Mutating a minibinder against TsaE

The starting design is a 92-residue minibinder that lays two helices against its target, the tRNA threonylcarbamoyladenosine biosynthesis protein TsaE. All structures and binding effects described here are predicted by computation, and none has been measured.

Target sequence: MNRHLATEADTLALGAALAQGLVPGMVIYLCGQLGAGKTTLARGVLRGLGYAGRVKSPTFALVELYKLSRLYLYHFDFYRFDDPHELRDAGLREYFNPDSVCLVEWPEKAAGLPAADMRILMQVAGTGRRVEIFTETEAGRSCLDRLKH

Starting binder sequence: MTPEQRAARMKVLGVRRYLRKAEARGENIDDALPVLEDSIRDIAEVAIEERDVAVGEGALELAKLAARVLGRPSEALARIQRRAEDFLREVR

The two are predicted to dock like this:
Amino acid sequence: MNRHLATEADTLALGAALAQGLVPGMVIYLCGQLGAGKTTLARGVLRGLGYAGRVKSPTFALVELYKLSRLYLYHFDFYRFDDPHELRDAGLREYFNPDSVCLVEWPEKAAGLPAADMRILMQVAGTGRRVEIFTETEAGRSCLDRLKH
Amino acid sequence: MTPEQRAARMKVLGVRRYLRKAEARGENIDDALPVLEDSIRDIAEVAIEERDVAVGEGALELAKLAARVLGRPSEALARIQRRAEDFLREVR
């Protein structure tokens, strides 16, 4: 899927629509340059899942956990990591479990991550953003198909 | 281990790494301080709620480290430090 997002509100709305197709156990990579709207998209997803509280940036703490009615959501940001192997002993596998959804910003900065069900590439495009969505699994394809309809 | 304990342990790692790098580089943490205080507070709250000594020790370490790197008083960091110390005294 390829889509233009003219405003921040469009990015939030895409996140809220994406949330409707998420199921526990899914892994979603959020890719793109700094300032491309990855964290805004994550905020939209949380809103779409019914989270009403403050959405915190995980940039310094690596992870934020959101306990939602049907699942846990982990929001990771690995931007500040310089060595992909630094997290090898941190037990990352345990976050990627059947009861959780994982949103991962800067996945290329970490080693040992599971394959994503969906990859979302965000790019600055003039005054707006371009988003491309790639799916690797049936869960990812089902989520994308629901988003298109 | 609960999802809350698991997240808190990762937060200890991330915040420690950031603070140690800032200290080694002589970098000012003023712009990050509200987010750091909030993160360290959350770590301490998880430790108390889950009765997790290791997470509590992490919160205490980070409150002290952040205060040292900051180089001036923070009421939020001091309060977090006291809460972590009180918890650790209670459970040891």

Helix 1 of the binder makes most of the contacts. Its M10 sits among target L62, V63, L92 and Y95, while its R6, K11, R17 and K21 form salt bridges with target E94, E64, E86 and D82, respectively. Binder Y18 joins A32, V35 and L36 of helix 2 around F60, in a target loop. Binder D38 and D42 pair with target K56, and D38 also reaches target R54. Each design mutates the incumbent, the best binder so far.

The first design, Y18->V with S39->Y, is predicted to diminish binding sharply. V18 keeps target F60 but loses target R80. Y39 packs against target K56, F60 and A61 and hydrogen-bonds to the backbone of target S57. Either losing one ring or accommodating the other could be costly.

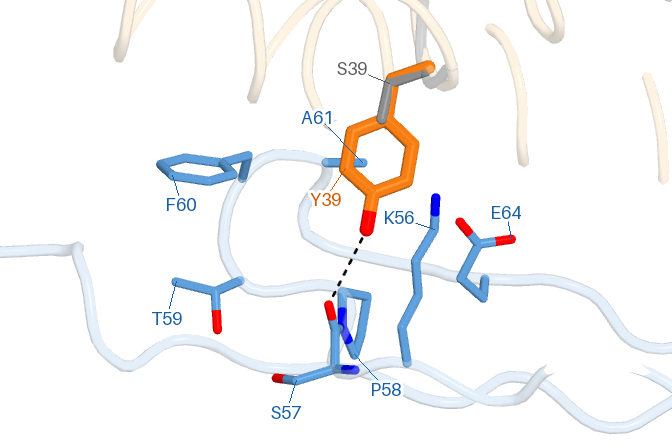
S39->Y beside target K56, S57, F60 and A61, with the old side chain gray, the new one orange and target residues blue. In every panel, a dashed line is a polar contact in that particular model; a bond that most other predictions lack is treated as absent in the text.

Together, R6->L and R17->Y are predicted to boost binding. L6 stays against target E94 and Y95, and Y17 lies on target F81 and E86, trading a hydrogen bond to the target backbone at R80 for one at D82. Binder L13 gains target A90. Packing may offset the two lost salt bridges, though neither mutation is isolated. This design becomes the incumbent.

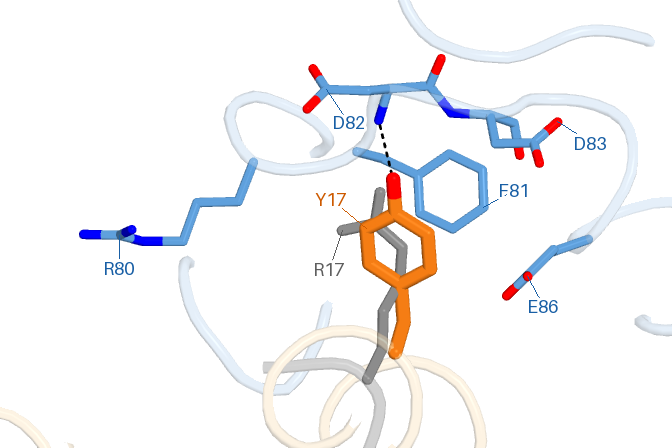
R17->Y with target R80, F81, D82 and E86.

Combining P3->G, E4->D, R9->K and L36->D is computed to be highly unfavorable. D4 pairs with target K67, but packing on target L65 and Y72 fades, and position 9 still only grazes target Y95. Binder positions 32, 35 and 36 all lose target F60, suggesting that a carboxylate suits this nonpolar cluster poorly.

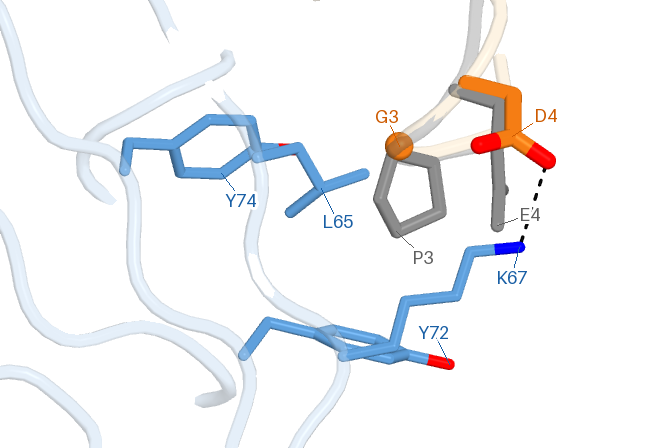
P3->G and E4->D with target L65, K67, Y72 and Y74.

The design with L13->E, Y18->D and A32->L is far inferior by the score. E13 loses target A90, while D18 adds a salt bridge to target R80 and L32 stays on target F60. The new bridge may not repay the cost of stripping water from two acids near nonpolar surface.

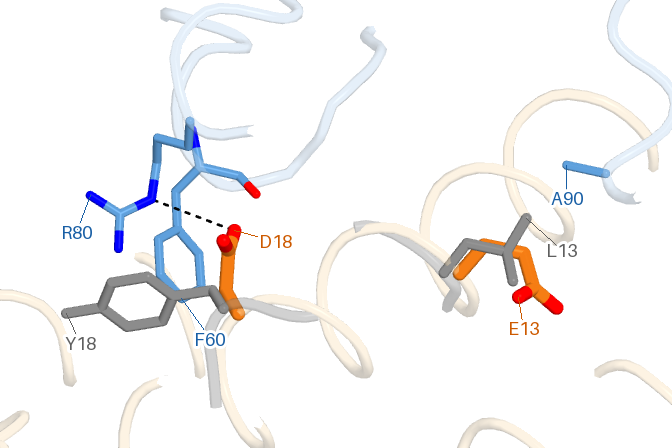
Y18->D and L13->E with target F60, R80 and A90.

Next, L6->F, M10->K, V15->Q and D38->E are predicted to be severely damaging. F6 and Q15 keep their partners, and E38 adds a bridge to target R54. K10 leaves target L62, V63 and L92 and bonds to the backbone of target A90. Vacating that hydrophobic patch is a likely cost.

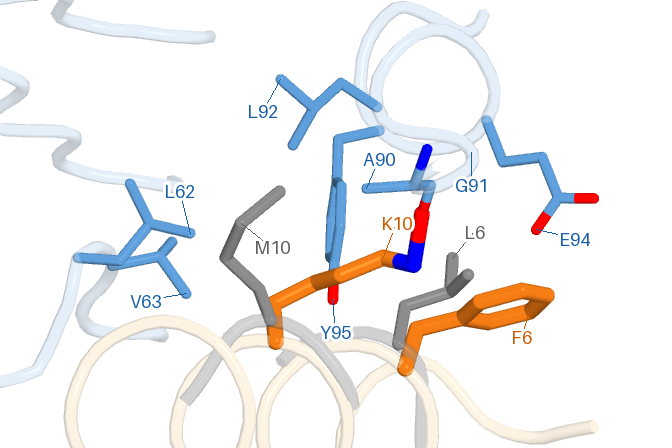
M10->K and L6->F with target L62, V63, A90, L92, E94 and Y95.

Predicted binding diminishes greatly with P3->E, L6->I, R9->P and L13->M. E3 adds a hydrogen bond to target Y74, I6 keeps the leucine's contacts and M13 reaches target L87, although binder A7 loses target L65. Position 9 hardly meets the target, but proline lacks a backbone amide hydrogen and may distort helix 1.

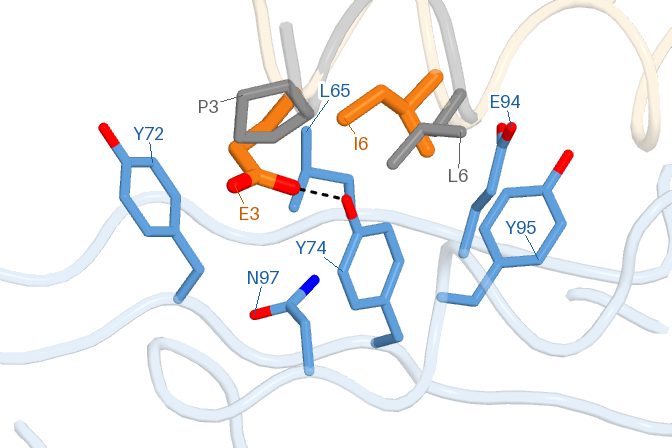
P3->E and L6->I with target L65, Y72, Y74, E94 and Y95.

The pair K11->E and A32->G is computed to be strongly unfavorable. Position 11 loses target V63 and its bridge to target E64, which an acid would plausibly repel. G32 only brushes target F60, and the bridges from helix 2 to target K56 also disappear.

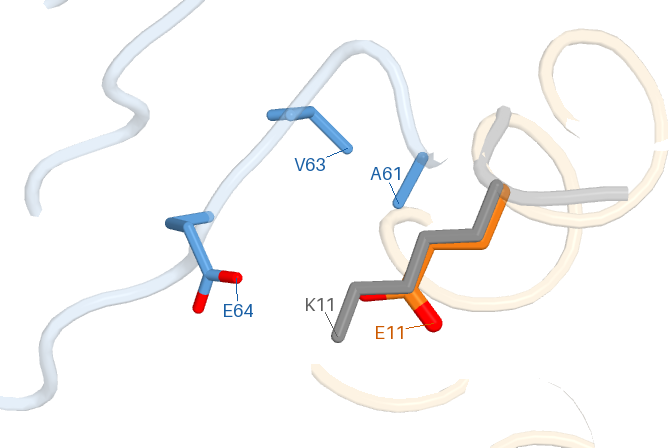
K11->E with target A61, V63 and E64.

P3->R, E4->G, K21->M and R25->E are predicted to be tolerated, leaving the score about level. R3 lies against target Y72 and Y74 and pairs with target D99. Meanwhile G4 nearly leaves target L65, M21 gives up the bridge to target D82, and E25 has no lasting contact. Gains and losses may cancel, and the incumbent stays.

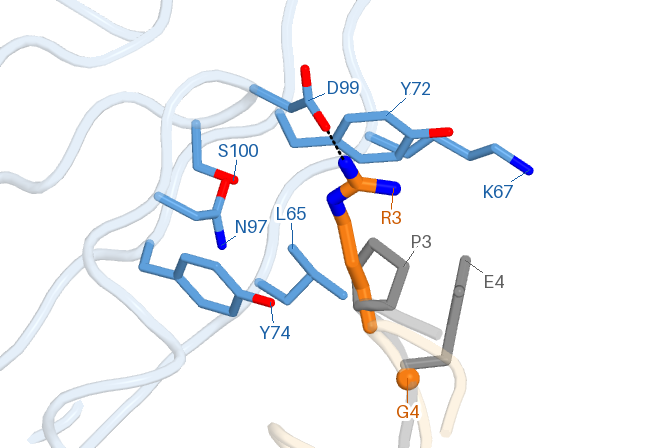
P3->R and E4->G with target L65, Y72, Y74 and D99.

A design carrying K11->M, Y17->N, A32->Y and D38->Y is inferior by the score. M11 and Y38 cannot keep the salt bridges to target E64 and K56. N17 holds target F81 but loses target E86, and Y32 remains on target F60. Weaker charge pairing is one plausible explanation.

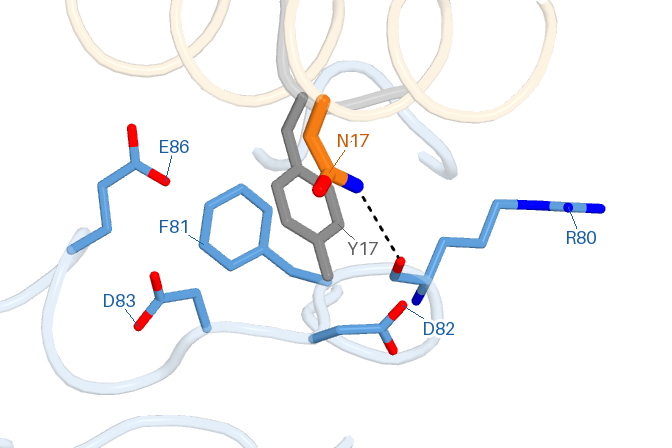
Y17->N with target R80, F81, D82 and E86.

M10->I, V15->T and Y17->R are predicted to diminish binding steeply. I10 touches the same residues as methionine, T15 shifts from target A61 to F60, and R17 bridges to target D82 and E86. Helix 2 loses its bridges to target K56. That loss may matter, as may isoleucine's branching near the backbone, but the contacts do not settle the cause.

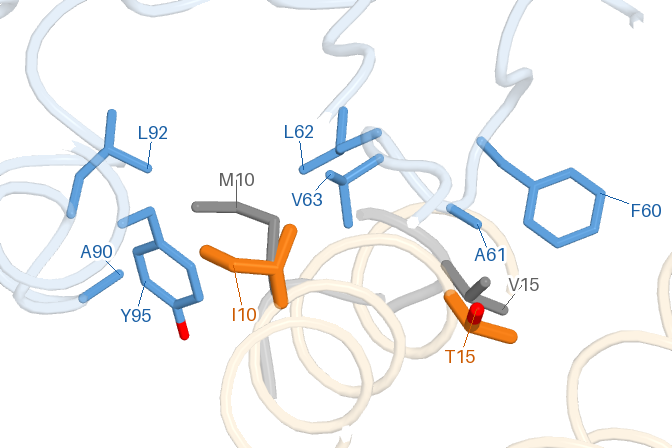
M10->I and V15->T with target F60, A61, L62, V63, L92 and Y95.

The set P3->Y, E4->Q, K21->E and S39->F is computed to be very unfavorable. Y3 gains hydrogen bonds to target N97 and D99, Q4 keeps target L65, and F39 covers target F60 and A61. However, E21 loses target D82 and binder D38 loses target K56. An acid facing an acidic loop, or a bulky ring at 39, may outweigh the gains.

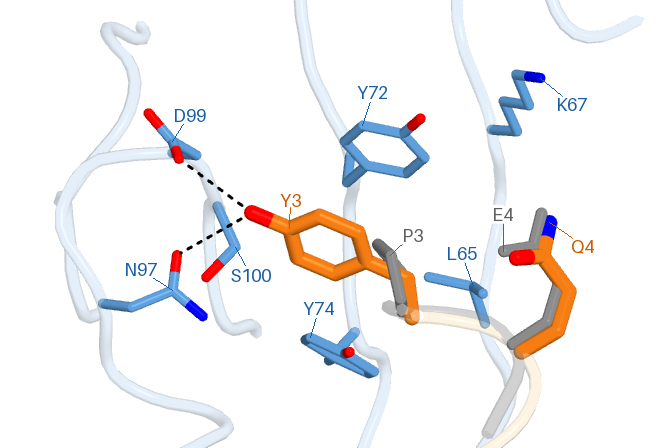
P3->Y and E4->Q with target L65, Y72, Y74, N97 and D99.

With A7->L, K11->R, Y17->F and K21->R, the design is far inferior by the score. L7 spreads across target V63, E64 and L65. Both arginines preserve their bridges, but R11 loses packing on target A61 and V63, and F17 lacks the hydrogen bond to the backbone of target D82. Binder E4 and L13 also lose packing, so the larger L7 may be displacing the helix.

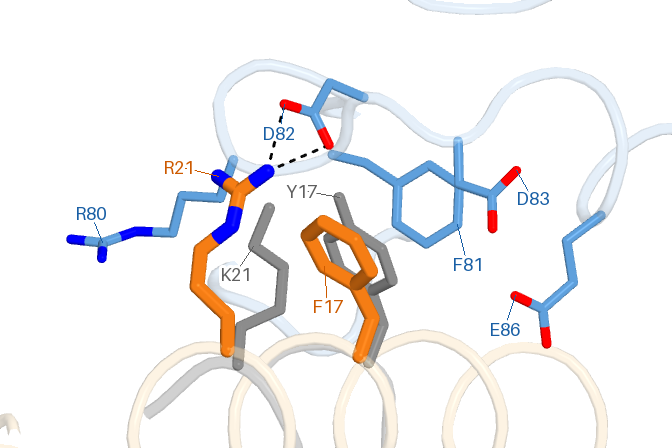
Y17->F and K21->R with target F81, D82, D83 and E86.

A7->V plus Y17->R is predicted to be damaging. V7 adds target V63 and Y74, and R17 exchanges a backbone hydrogen bond for bridges to target D82 and E86. Binder K11 loses target V63, and binder L13 loses target A90. These mixed changes do not clearly explain the decline.

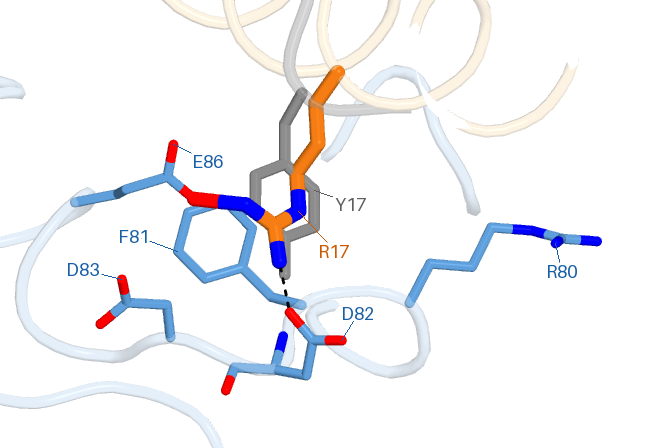
Y17->R with target F81, D82 and E86.

The combination M10->L, Y17->R, S39->I and A66->L is predicted to be advantageous. L10 keeps all of methionine's partners and adds target F76, while I39 rests against target A61, which serine only skimmed. R17 regains its starting contacts, and L66 in helix 3 has no steady target partner. Better nonpolar fit at 10 and 39 is a reasonable inference, though no mutation can be credited alone. All four pass into the new incumbent.

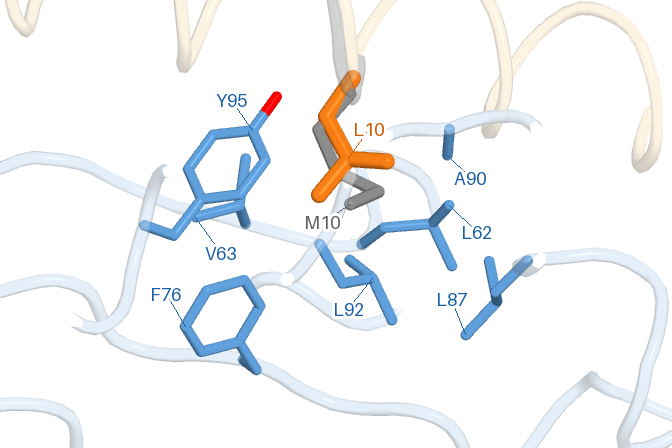
M10->L with target L62, V63, F76, L92 and Y95.

Adding L6->R, A7->V and D42->E gives a design that is superior by the score. R6 restores the bridge to target E94, V7 spans target V63, L65 and Y74, and E42 takes over target K56 from binder D38, despite lying near target E64. Binder I39 now also meets target F60. V7 appeared earlier in an inferior design, so its value may depend on its companions. This design becomes the incumbent.

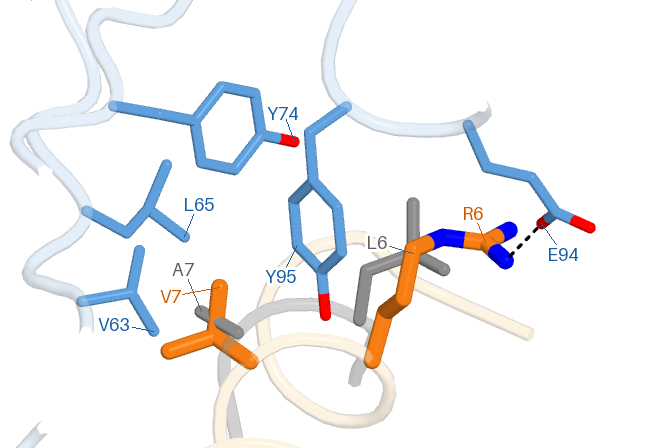
L6->R and A7->V with target V63, L65, Y74, E94 and Y95.

L10->I, Y18->F and I39->K are computed to be markedly unfavorable, by a wide margin. I10 loses target F76 and L92 while gaining target A90, and F18 keeps tyrosine's partners. K39 exchanges target F60 for polar contacts with target S57 and E64. Poorer hydrophobic packing is a plausible cause.

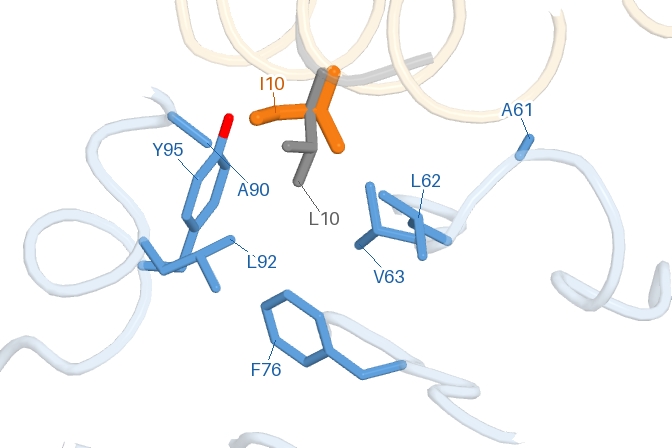
L10->I with target L62, V63, F76, A90, L92 and Y95.

The trio E4->P, L13->A and R17->K is predicted to diminish binding. P4 loses the incumbent's bridge to target K67, and A13 gives up leucine's light contacts. K17 still pairs with target E86 but loses target F81 and the backbone bond to target R80, suggesting that arginine offers more than charge here.

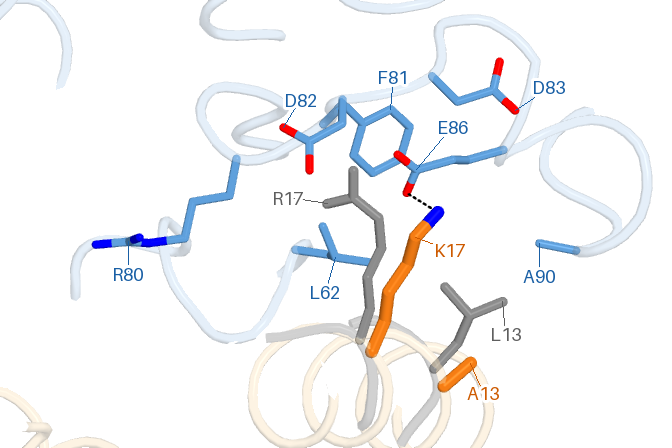
R17->K and L13->A with target R80, F81, E86 and A90.

K11->F with D38->I is predicted to be severely damaging. In the incumbent, K11 lies along target A61 and V63 and pairs with target E64, while D38 only grazes target R54. Losing the lysine's bridge could matter, but the mutant cannot be placed reliably on the target, so its contacts are unknown.

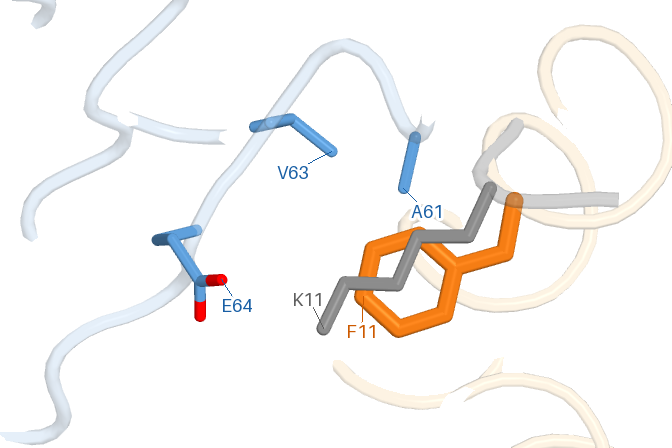
K11->F with target A61, V63 and E64.

The best design overall is the incumbent produced by L6->R, A7->V and D42->E. It is far superior to the start by the score, and its interface is predicted with confidence. Positions 6 and 17 have returned to arginine, leaving the net mutations A7->V, M10->L, S39->I, D42->E and A66->L.

Final binder sequence: MTPEQRVARLKVLGVRRYLRKAEARGENIDDALPVLEDIIREIAEVAIEERDVAVGEGALELAKLLARVLGRPSEALARIQRRAEDFLREVR

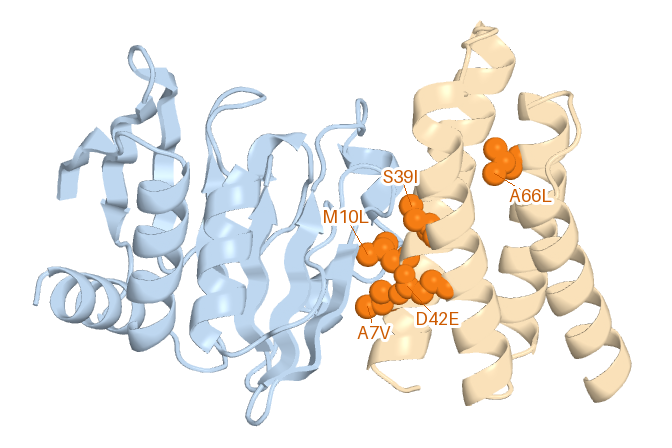
The final complex, with the target pale blue, the binder pale orange and side chains that differ from the start as orange spheres.

Since every design changes several residues, preferences at single positions are inferences. The predictions favor a hydrophobic center on helix 1, with leucine at 10 against target L62, V63, F76, L92 and Y95, and a compact side chain such as valine at 7 beside target L65. They also favor enclosing target F60 with binder Y18, A32, V35, L36 and I39.

Around these patches, the favored binder matches the target's charges. Its R6, K11, R17 and K21 face target E94, E64, E86 and D82, and its E4 and E42 face target K67 and K56. Every design that replaces K11 fares worse, whereas leucine at 6, tyrosine at 17 and methionine at 21 are acceptable in some combinations. The predictions disfavor designs with lysine or isoleucine at 10, aromatic rings or lysine at 39, proline within helix 1 at 9, or acids at 11, 13, 18, 21 or 36. Added hydrogen bonds and salt bridges do not appear to make up for disturbing the packing at position 10 or around target F60.